The starting design is an antibody Fv modelled against ribosomal protein L19 from Spiralia, with its heavy chain (HC) over a partly hydrophobic patch and its light chain (LC) beside a lysine-bearing helix. All structures and binding outcomes here are computed predictions, and none comes from an assay.

Target sequence: MSTLRLQKRLASKVLKCGKNKIWLDPNETNEIANANSRQNIRKLVKDGLIIRKPVKVPSRARVRKNAEARRKGRHMGHGKRKGS

Starting design: VH: QVQLQQSGAEVMKPGASVKISCKGTGYVFSNLKLEWVKQRPGHGLERIGEIHLLFGITNYNEKFRGKATFTADKSSKTAYMQLSSLTSEDSAVYYCARLPTVSRPGSYWGQGTSVTVSS VL: DVLMTQTPLSLPVSLGDQASISCRSSQSLLDSDGNNYLEWYLQKPGQSPKLLIYKASNRYSGVPDRFSGSGSGTDFTLKISRVEAEDLGVYYCFQSLADPDTFGGGTKLEIK

The two are predicted to dock like this:
């Protein structure tokens, strides 16, 4: 299998995000490997073969849990290290 | 064999909302991108937008922003389009489709869903 | 948006005639990979559209060789060398390079 390091780097520039946010369709590796320009990458993005993964939304349960812990005065580990 | 099965015809009143389903079998969801197309009688074909089924990412033609909403249920392999605030301009046949990509030249269309908006 | 202009709007023919349908785009459909992202579809009455030609000139599987696509950039042509009754319907060109993807207005192929 071809390495996709170039394609991931190009996609990162086209989609303006870190490489860890880039999803390359594992079933389309050969077609993605043929892309060697930003314009080629834009077509692959448009076709859905390369995706900028959605921003991971903070869990509402986790946000709610942290808010409840603050109200009750409990410690929850390494969250915010403020001397309050 | 790839197939897209759409829900049946709808007769609706102005101001209502309608939700059209598109269920895929075979290889459709390995494509990861499903498109919606509008056809008014005598007006040809107009692409509404798309949904990337893996992450639920949607992209709408600006003309249809606020009119159409796409969702999908991966477990049932079913995509949905909701049309809101129906008017007579929304009376059309609506298709779900997988259109050709750089890697896959095939094209697969549902049978169409007729929506009629009458007062 | 990329405007796709088809001519003629209606094309009456006799069976066995050659037919030629034009599609012009308002911007180039030629990508840097050397492909023109232009498709041709046929929609027969009461049916969904079916793909005939992809990437401007490639016949899709099962499409008879009497259909041919040509052109590059902004000007494209679909030709049918000998029209048969099963070829009647509305032909659409479609571009998939620029967002949003757009269809031409259609050309109705019908019997004189």
């Amino acid at each position: 299998m071809s390495t996709l390091r170039l394609q991931k780097r190009l996609a990162s520039k086209v989609l303006k995000c870190g490489k860890n946010k880039i999803w390359l369709d594992p079933n389309e590796t050969n077609e993605i490997a043929n892309a060697n320009s930003r314009q080629n990458i834009r077509k692959l993005v448009k076709d859905g073969l390369i995706i900028r993964k959605p921003v991971k939304v903070p869990s509402r349960a986790r946000v709610r849990k942290n808010a409840e812990a603050r109200r009750k005065g409990r410690h929850m580990g390494h969250g915010k290290r403020k001397g309050s | 064999q790839v197939q897209l099965q759409q829900s049946g015809a709808e007769v609706m009143k102005p101001g209502a909302s309608v939700k059209i389903s598109c269920k895929g079998t075979g290889y459709v969801f390995s494509n990861l991108k499903l498109e919606w197309v509008k056809q008014r009688p005598g007006h040809g074909l107009e692409r509404i937008g798309e949904i990337h089924l893996l992450f639920g990412i949607t992209n709408y033609n600006e003309k249809f922003r606020g009119k159409a909403t796409f969702t999908a249920d991966k477990s049932s392999k079913t995509a949905y389009m909701q049309l809101s605030s129906l008017t007579s301009e929304d009376s059309a046949v609506y298709y779900c489709a997988r259109l050709p990509t750089v890697s896959r030249p095939g094209s697969y269309w549902g049978q169409g869903t007729s929506v009629t908006v009458s007062s | 948006d990329v405007l796709m202009t088809q001519t003629p709007l209606s094309l009456p023919v006799s069976l066995g005639d050659q037919a030629s349908i034009s599609c012009r785009s308002s911007q180039s459909l030629l990508d840097s990979d050397g492909n023109n992202y232009l498709e041709w579809y046929l929609q027969k009455p009461g049916q969904s559209p079916k793909l005939l030609i992809y990437k401007a000139s490639n016949r899709y599987s099962g499409v008879p060789d009497r259909f041919s696509g040509s052109g590059s950039g902004t000007d494209f042509t679909l030709k049918i060398s000998r029209v048969e009754a099963e070829d009647l319907g509305v032909y659409y060109c479609f571009q998939s390079l620029a967002d949003p993807d757009t269809f031409g207005g259609g050309t109705k192929l019908e019997i004189k």

Numbering is sequential along each chain and follows no antibody scheme. Binder residues carry HC or LC; all others are the target's.

HC His52, HC Leu54, HC Phe55 and HC Ile57 cover the patch formed by Trp23, Gly48, Ile51, Lys53 and Pro54. The third HC loop meets the acidic Glu28, Glu31 and Asp47, while the LC reaches Gln39, Asn40, Lys43 and Lys46. This design is the first baseline, and each step is compared with the baseline it modifies.

## Step 1

The changes are HC Leu54→Gln / LC Leu30→Phe / LC Leu97→Gly. HC Leu54 rests on Trp23, LC Leu97 grazes Lys46, and LC Leu30 has no steady contact.

The result is a probable wash, and the baseline stays. HC Gln54 still rests on Trp23, while neither LC position holds the target. This contact seems not to require leucine.

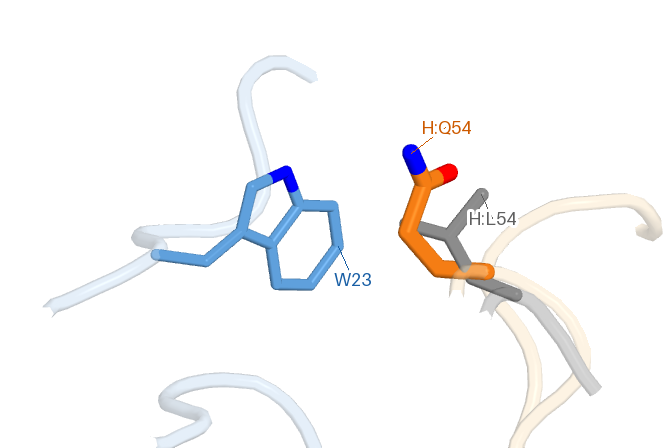
HC Leu54→Gln beside Trp23, with the old side chain gray, the new one orange and the target blue. Each close-up shows one of several predicted models, with close polar atoms joined by dashes; a bond that most other predictions lack is treated as absent in the text.

## Step 2

HC Lys33→Arg / HC Ile57→Glu / HC Ser103→Leu alters three loops. The lysine hydrogen-bonds to the Lys46 backbone and touches Asp47, the isoleucine lies on Pro54, and the serine bonds to Glu28 and touches Glu31.

With these changes, the binder is predicted to bind less tightly, so they are dropped. HC Arg33 keeps only the backbone bond, HC Glu57 leaves Pro54, and HC Leu103 moves to Leu44 and Asp47. Placing a charge by the hydrophobic patch is one plausible cost.

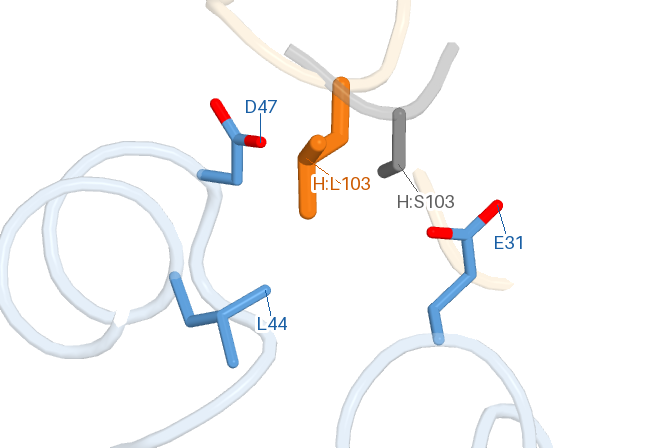
HC Ser103→Leu near Glu31, Leu44 and Asp47, with the old binder overlaid on the new pose.

## Step 3

HC Val102→Met replaces a residue that touches Glu31 and bonds through its backbone to Asp47.

The variant behaves in the model as the baseline's equal and is not kept. HC Met102 retains the backbone bond and lies against Lys43, which gains salt bridges to LC Asp31 and LC Asp33. Lost LC contacts with Gln39, Asn40 and Lys43 may offset these gains.

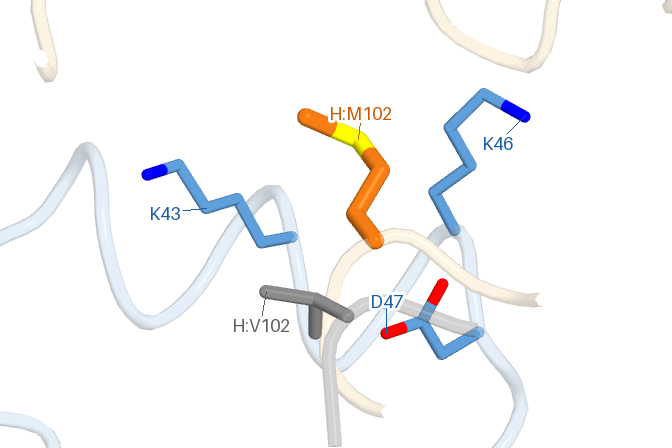
HC Val102→Met near Lys43, Lys46 and Asp47, with the old binder overlaid on the new pose.

## Step 4

In HC His52→Thr / LC Leu30→Tyr, the histidine sits against Gly48 and Ile51, and the leucine has no lasting contact.

Once these changes are made, predicted binding is looser, and the baseline stands. HC Thr52 only brushes Ile51, and LC Tyr30 finds no partner. Threonine is probably too short to fill the ring's place.

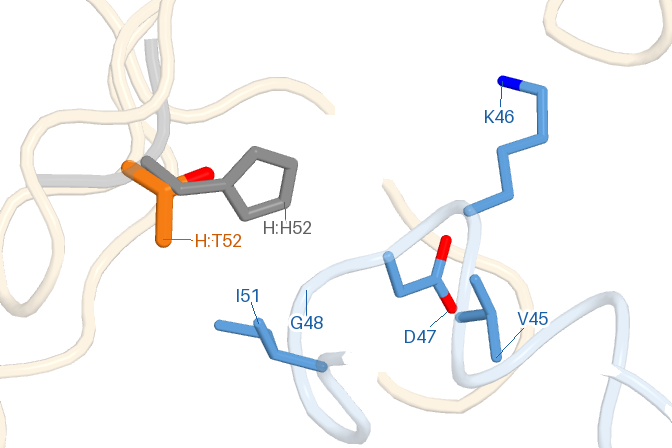
HC His52→Thr near Asp47, Gly48 and Ile51.

## Step 5

Next is HC Phe55→Trp / HC Val102→Met / HC Arg104→Ile. The phenylalanine covers Trp23, Ile51, Lys53 and Pro54, the valine meets Glu31 and Asp47, and the arginine forms a salt bridge with Glu28.

The prediction for this set is tighter binding, and it becomes the baseline. HC Trp55 covers the same four residues, HC Met102 lies on Lys43, and HC Ile104 leans on Glu28. Nearby, HC His52 and HC Ile57 add contacts with the patch. Methionine alone was neutral, which points to the larger ring, the isoleucine or the combination.

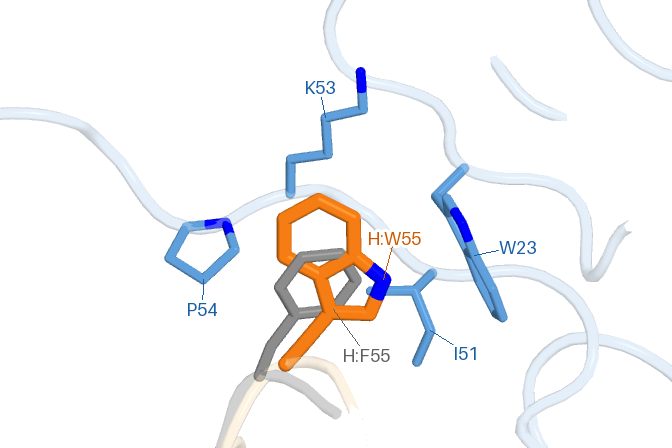
HC Phe55→Trp against Trp23, Ile51, Lys53 and Pro54.

## Step 6

HC Val28→Thr / LC Asp101→Glu changes a valine with no steady contact and an aspartate paired with Lys46.

This is a probable improvement, and both changes carry forward. LC Glu101 keeps the salt bridge, and HC Thr28 remains off the target, so the contacts do not explain the gain.

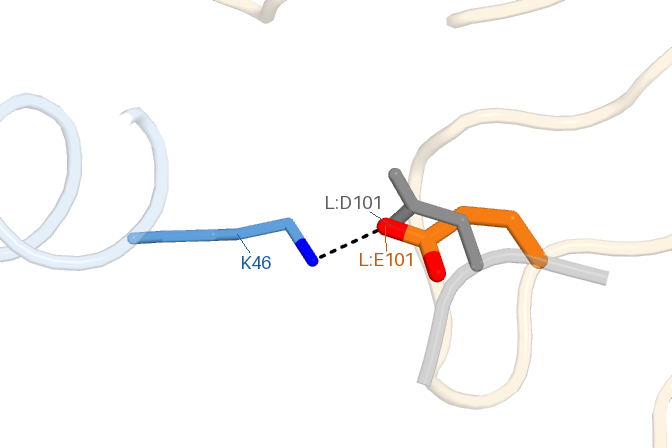
LC Asp101→Glu beside Lys46.

## Step 7

HC Thr28→Asp / LC Ser96→Leu involves a threonine that holds nothing on the target and a serine that now only grazes Lys46.

With this pair, the modelled binder appears to bind just as tightly, and the baseline is unchanged. Neither new residue engages more than the old one, which may explain the tolerance.

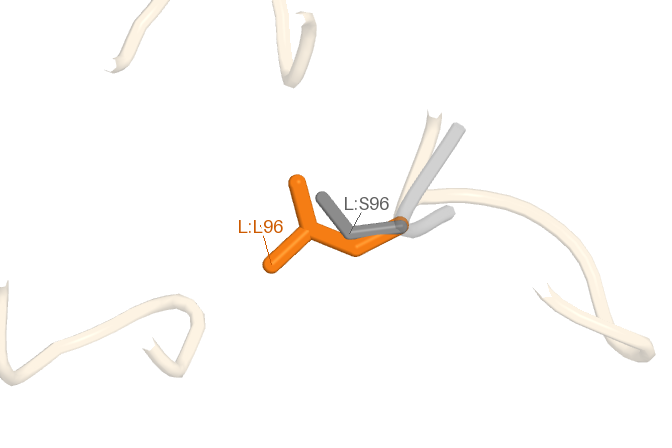
LC Ser96→Leu, with no target residue near enough to draw.

## Step 8

The changes are HC Leu32→Pro / HC Trp55→Phe / HC Thr101→Ser. The leucine touches Trp23, the tryptophan spans the hydrophobic patch, and the threonine rests on Asp47.

The variant is predicted to be a severely compromised binder and is discarded. HC Phe55 keeps the same partners, but HC Pro32 and HC Ser101 hardly reach the target. The smaller ring may bury less surface and proline may distort its loop, though the effects cannot be separated.

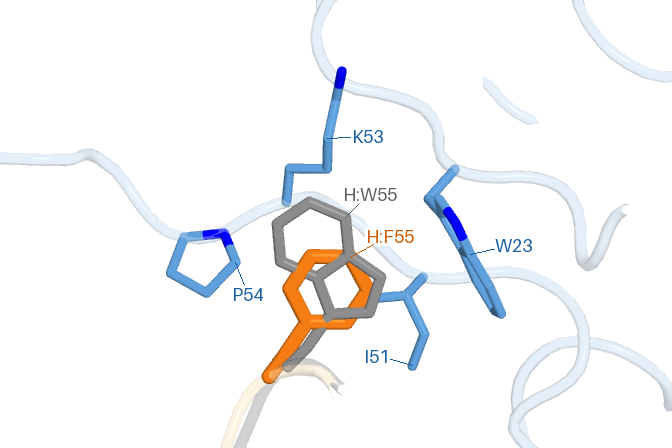
HC Trp55→Phe against Trp23, Ile51, Lys53 and Pro54.

## Step 9

HC Ser30→Leu / HC Ser103→Gly / LC Ser32→Phe replaces three serines. The first skims Glu28, the second touches Glu31 and bonds to Asp47 through backbone and side chain, and the third bonds to Gln39.

Once they are replaced, computed binding is far looser, so the baseline stays. HC Leu30 has no steady contact, HC Gly103 loses both Asp47 bonds, and LC Phe32 merely leans on Gln39. The missing hydrogen bonds are the likely cause.

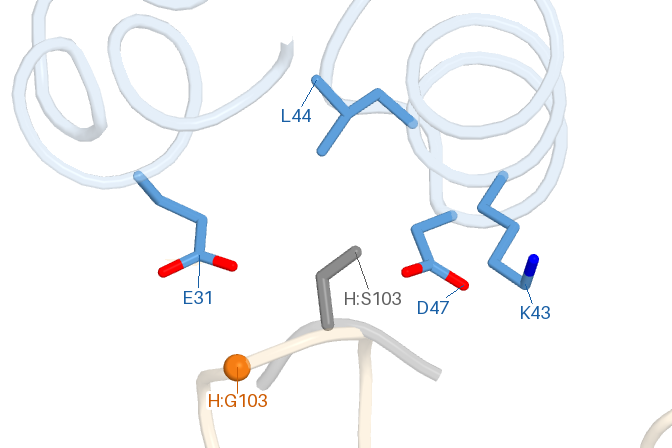
HC Ser103→Gly near Glu31, Lys43, Leu44 and Asp47.

## Step 10

In LC Asp31→Ser / LC Tyr37→Phe / LC Leu97→Met, the aspartate forms a salt bridge with Lys43, the tyrosine brushes that lysine, and the leucine brushes Lys46.

For this set, the prediction is looser binding, and it is not kept. LC Phe37 settles against Lys43, but the salt bridges from LC positions 31 and 33 both disappear. Added packing apparently cannot replace the charge pairing.

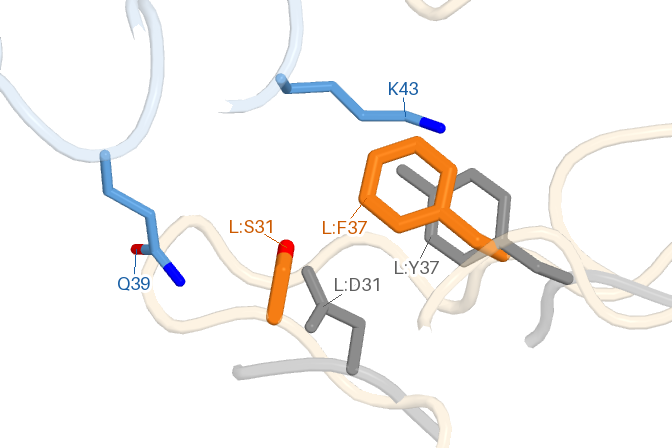
LC Asp31→Ser / LC Tyr37→Phe near Gln39 and Lys43.

## Step 11

Next is HC Phe29→Leu / HC Asn31→Leu / HC Leu54→Phe. The old residues respectively graze Asn27, make a backbone bond to Glu28, and rest on Trp23.

The result is a probable impairment, and the baseline holds. HC Leu29 meets Asn27, but HC Leu31 disengages, HC Phe54 scarcely reaches Trp23, and HC His52 stops packing against Gly48. The lost bond or a poorly fitting ring could be responsible.

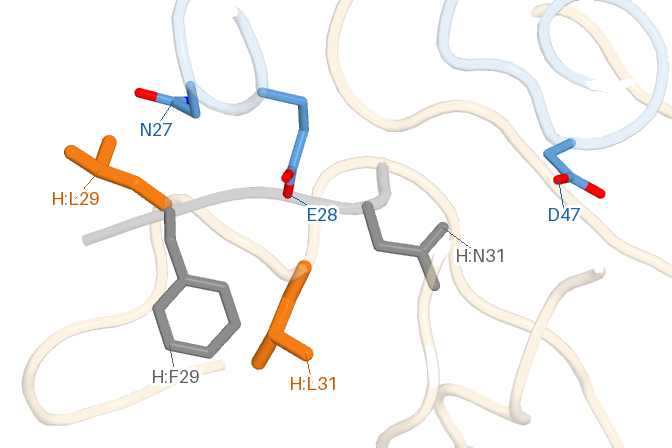
HC Phe29→Leu / HC Asn31→Leu near Asn27, Glu28 and Asp47.

## Step 12

In HC Phe29→Leu / LC Ser32→Glu / LC Asp33→Tyr, the phenylalanine grazes Asn27, the serine bonds to Gln39, and the aspartate pairs with Lys43.

With these changes, the binder is expected to bind less tightly, and they are dropped. HC Leu29 still grazes Asn27, and LC Glu32 keeps the Gln39 bond. LC Tyr33 touches Gln39 and Lys43 but cannot form a salt bridge, which is the likeliest cost.

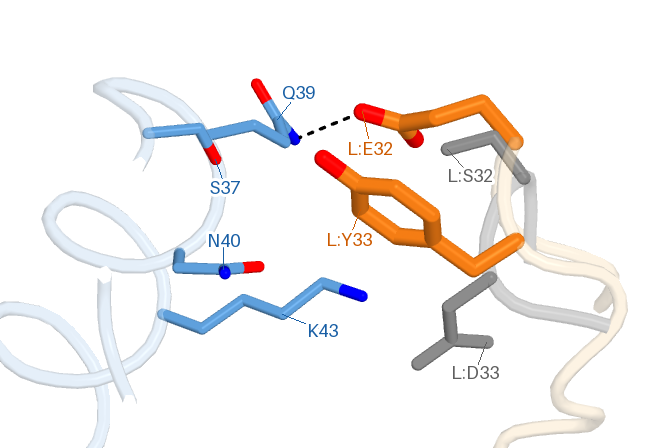
LC Ser32→Glu / LC Asp33→Tyr near Gln39, Asn40 and Lys43.

## Step 13

The changes are HC Ser30→Thr / HC Trp55→Phe / HC Ile104→Arg. The serine skims Glu28, the tryptophan covers the patch, and the isoleucine lies against Glu28 and Leu49.

The variant behaves in the model as a much weaker binder and is set aside. HC Thr30 has no steady contact, HC Phe55 keeps its four partners, and HC Arg104 regains the Glu28 salt bridge. Both returns to phenylalanine accompany large losses, suggesting that ring size matters, though neither isolates it.

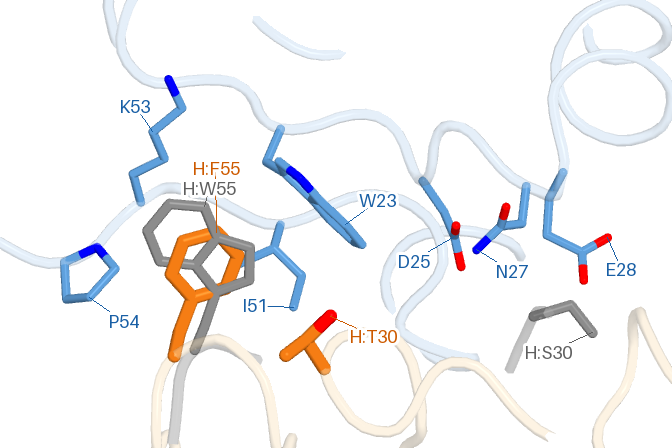
HC Ser30→Thr / HC Trp55→Phe with Trp23, Glu28, Ile51, Lys53 and Pro54.

## Step 14

LC Asp31→Asn / LC Asp33→Pro changes the two aspartates paired with Lys43.

Once both are changed, modelled binding is looser, and the baseline remains. LC Asn31 bonds to Gln39 instead, and LC Pro33 just brushes Asn40. Losing negative charge here again seems costly, and proline may also reshape the loop.

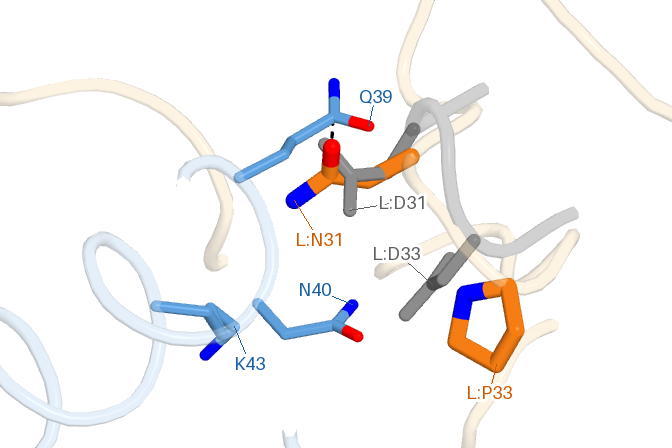
LC Asp31→Asn / LC Asp33→Pro near Gln39, Asn40 and Lys43, with the old binder overlaid on the new pose.

## Step 15

HC Leu32→Trp enlarges a residue that touches Trp23.

The prediction for this change is tighter binding, and it joins the baseline. HC Trp32 itself has no steady target contact, but HC Tyr27 and HC Thr28 now meet Asn27, and HC Asn31 meets Trp23. The tryptophan probably acts indirectly by repositioning its loop.

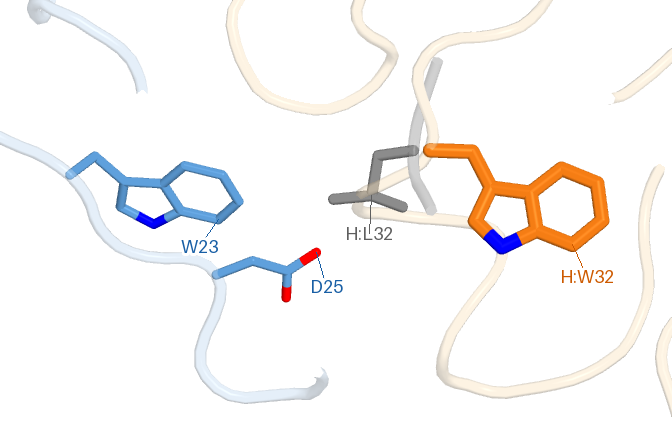
HC Leu32→Trp near Trp23 and Asp25.

## Step 16

In HC Thr101→Ser / HC Pro105→Ser / LC Glu101→Asp, the threonine touches and bonds to Asp47, the proline has no lasting contact, and the glutamate pairs with Lys46.

This is a probable improvement, and all three changes are kept. HC Ser101 retains the hydrogen bond, LC Asp101 retains the salt bridge, and HC Ser105 stays off the target. HC Ser103 adds packing against Asp47, perhaps because the loop relaxes without proline. HC Ser101 also appeared in step 8, and LC Asp101 reverses part of step 6, so neither is clearly beneficial alone.

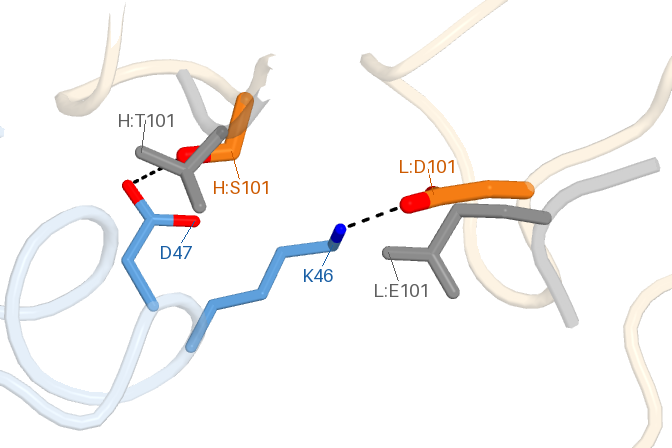
HC Thr101→Ser / LC Glu101→Asp beside Lys46 and Asp47.

## The resulting design

The step 16 design is the best overall and is predicted to bind far better than the start. It carries HC Val28→Thr / HC Leu32→Trp / HC Phe55→Trp / HC Thr101→Ser / HC Val102→Met / HC Arg104→Ile / HC Pro105→Ser, with the LC back at its starting sequence. Its interface is modelled with confidence.

Final design: VH: QVQLQQSGAEVMKPGASVKISCKGTGYTFSNWKLEWVKQRPGHGLERIGEIHLLWGITNYNEKFRGKATFTADKSSKTAYMQLSSLTSEDSAVYYCARLPSMSISGSYWGQGTSVTVSS VL: DVLMTQTPLSLPVSLGDQASISCRSSQSLLDSDGNNYLEWYLQKPGQSPKLLIYKASNRYSGVPDRFSGSGSGTDFTLKISRVEAEDLGVYYCFQSLADPDTFGGGTKLEIK

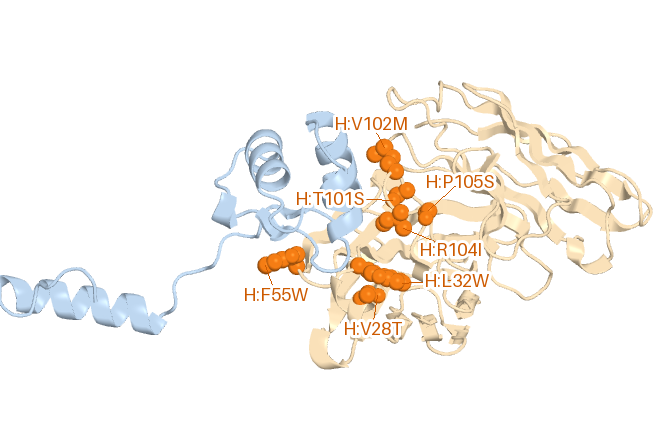
The whole final complex, with the target pale blue, the binder pale orange and side chains that differ from the start as orange spheres.

## What the target wants

Over Trp23, Ile51 and Pro54, the predictions favor a large aromatic, HC Trp55, flanked by HC His52 and a hydrophobic HC Ile57. Around Asp47 they favor small hydrogen-bonding residues at HC 101 and HC 103, with nonpolar HC Met102 and HC Ile104 alongside. Lys43 is best matched by aspartates at LC 31 and LC 33, and Lys46 accepts either acid at LC 101. Tryptophan at HC 32 appears to help without steady contact of its own.

The predictions disfavor designs that shrink the rings at HC 52 or HC 55, replace HC Ser103, or remove the acids facing Lys43. Most of these changes came in groups, so the preferences at individual positions remain inferences.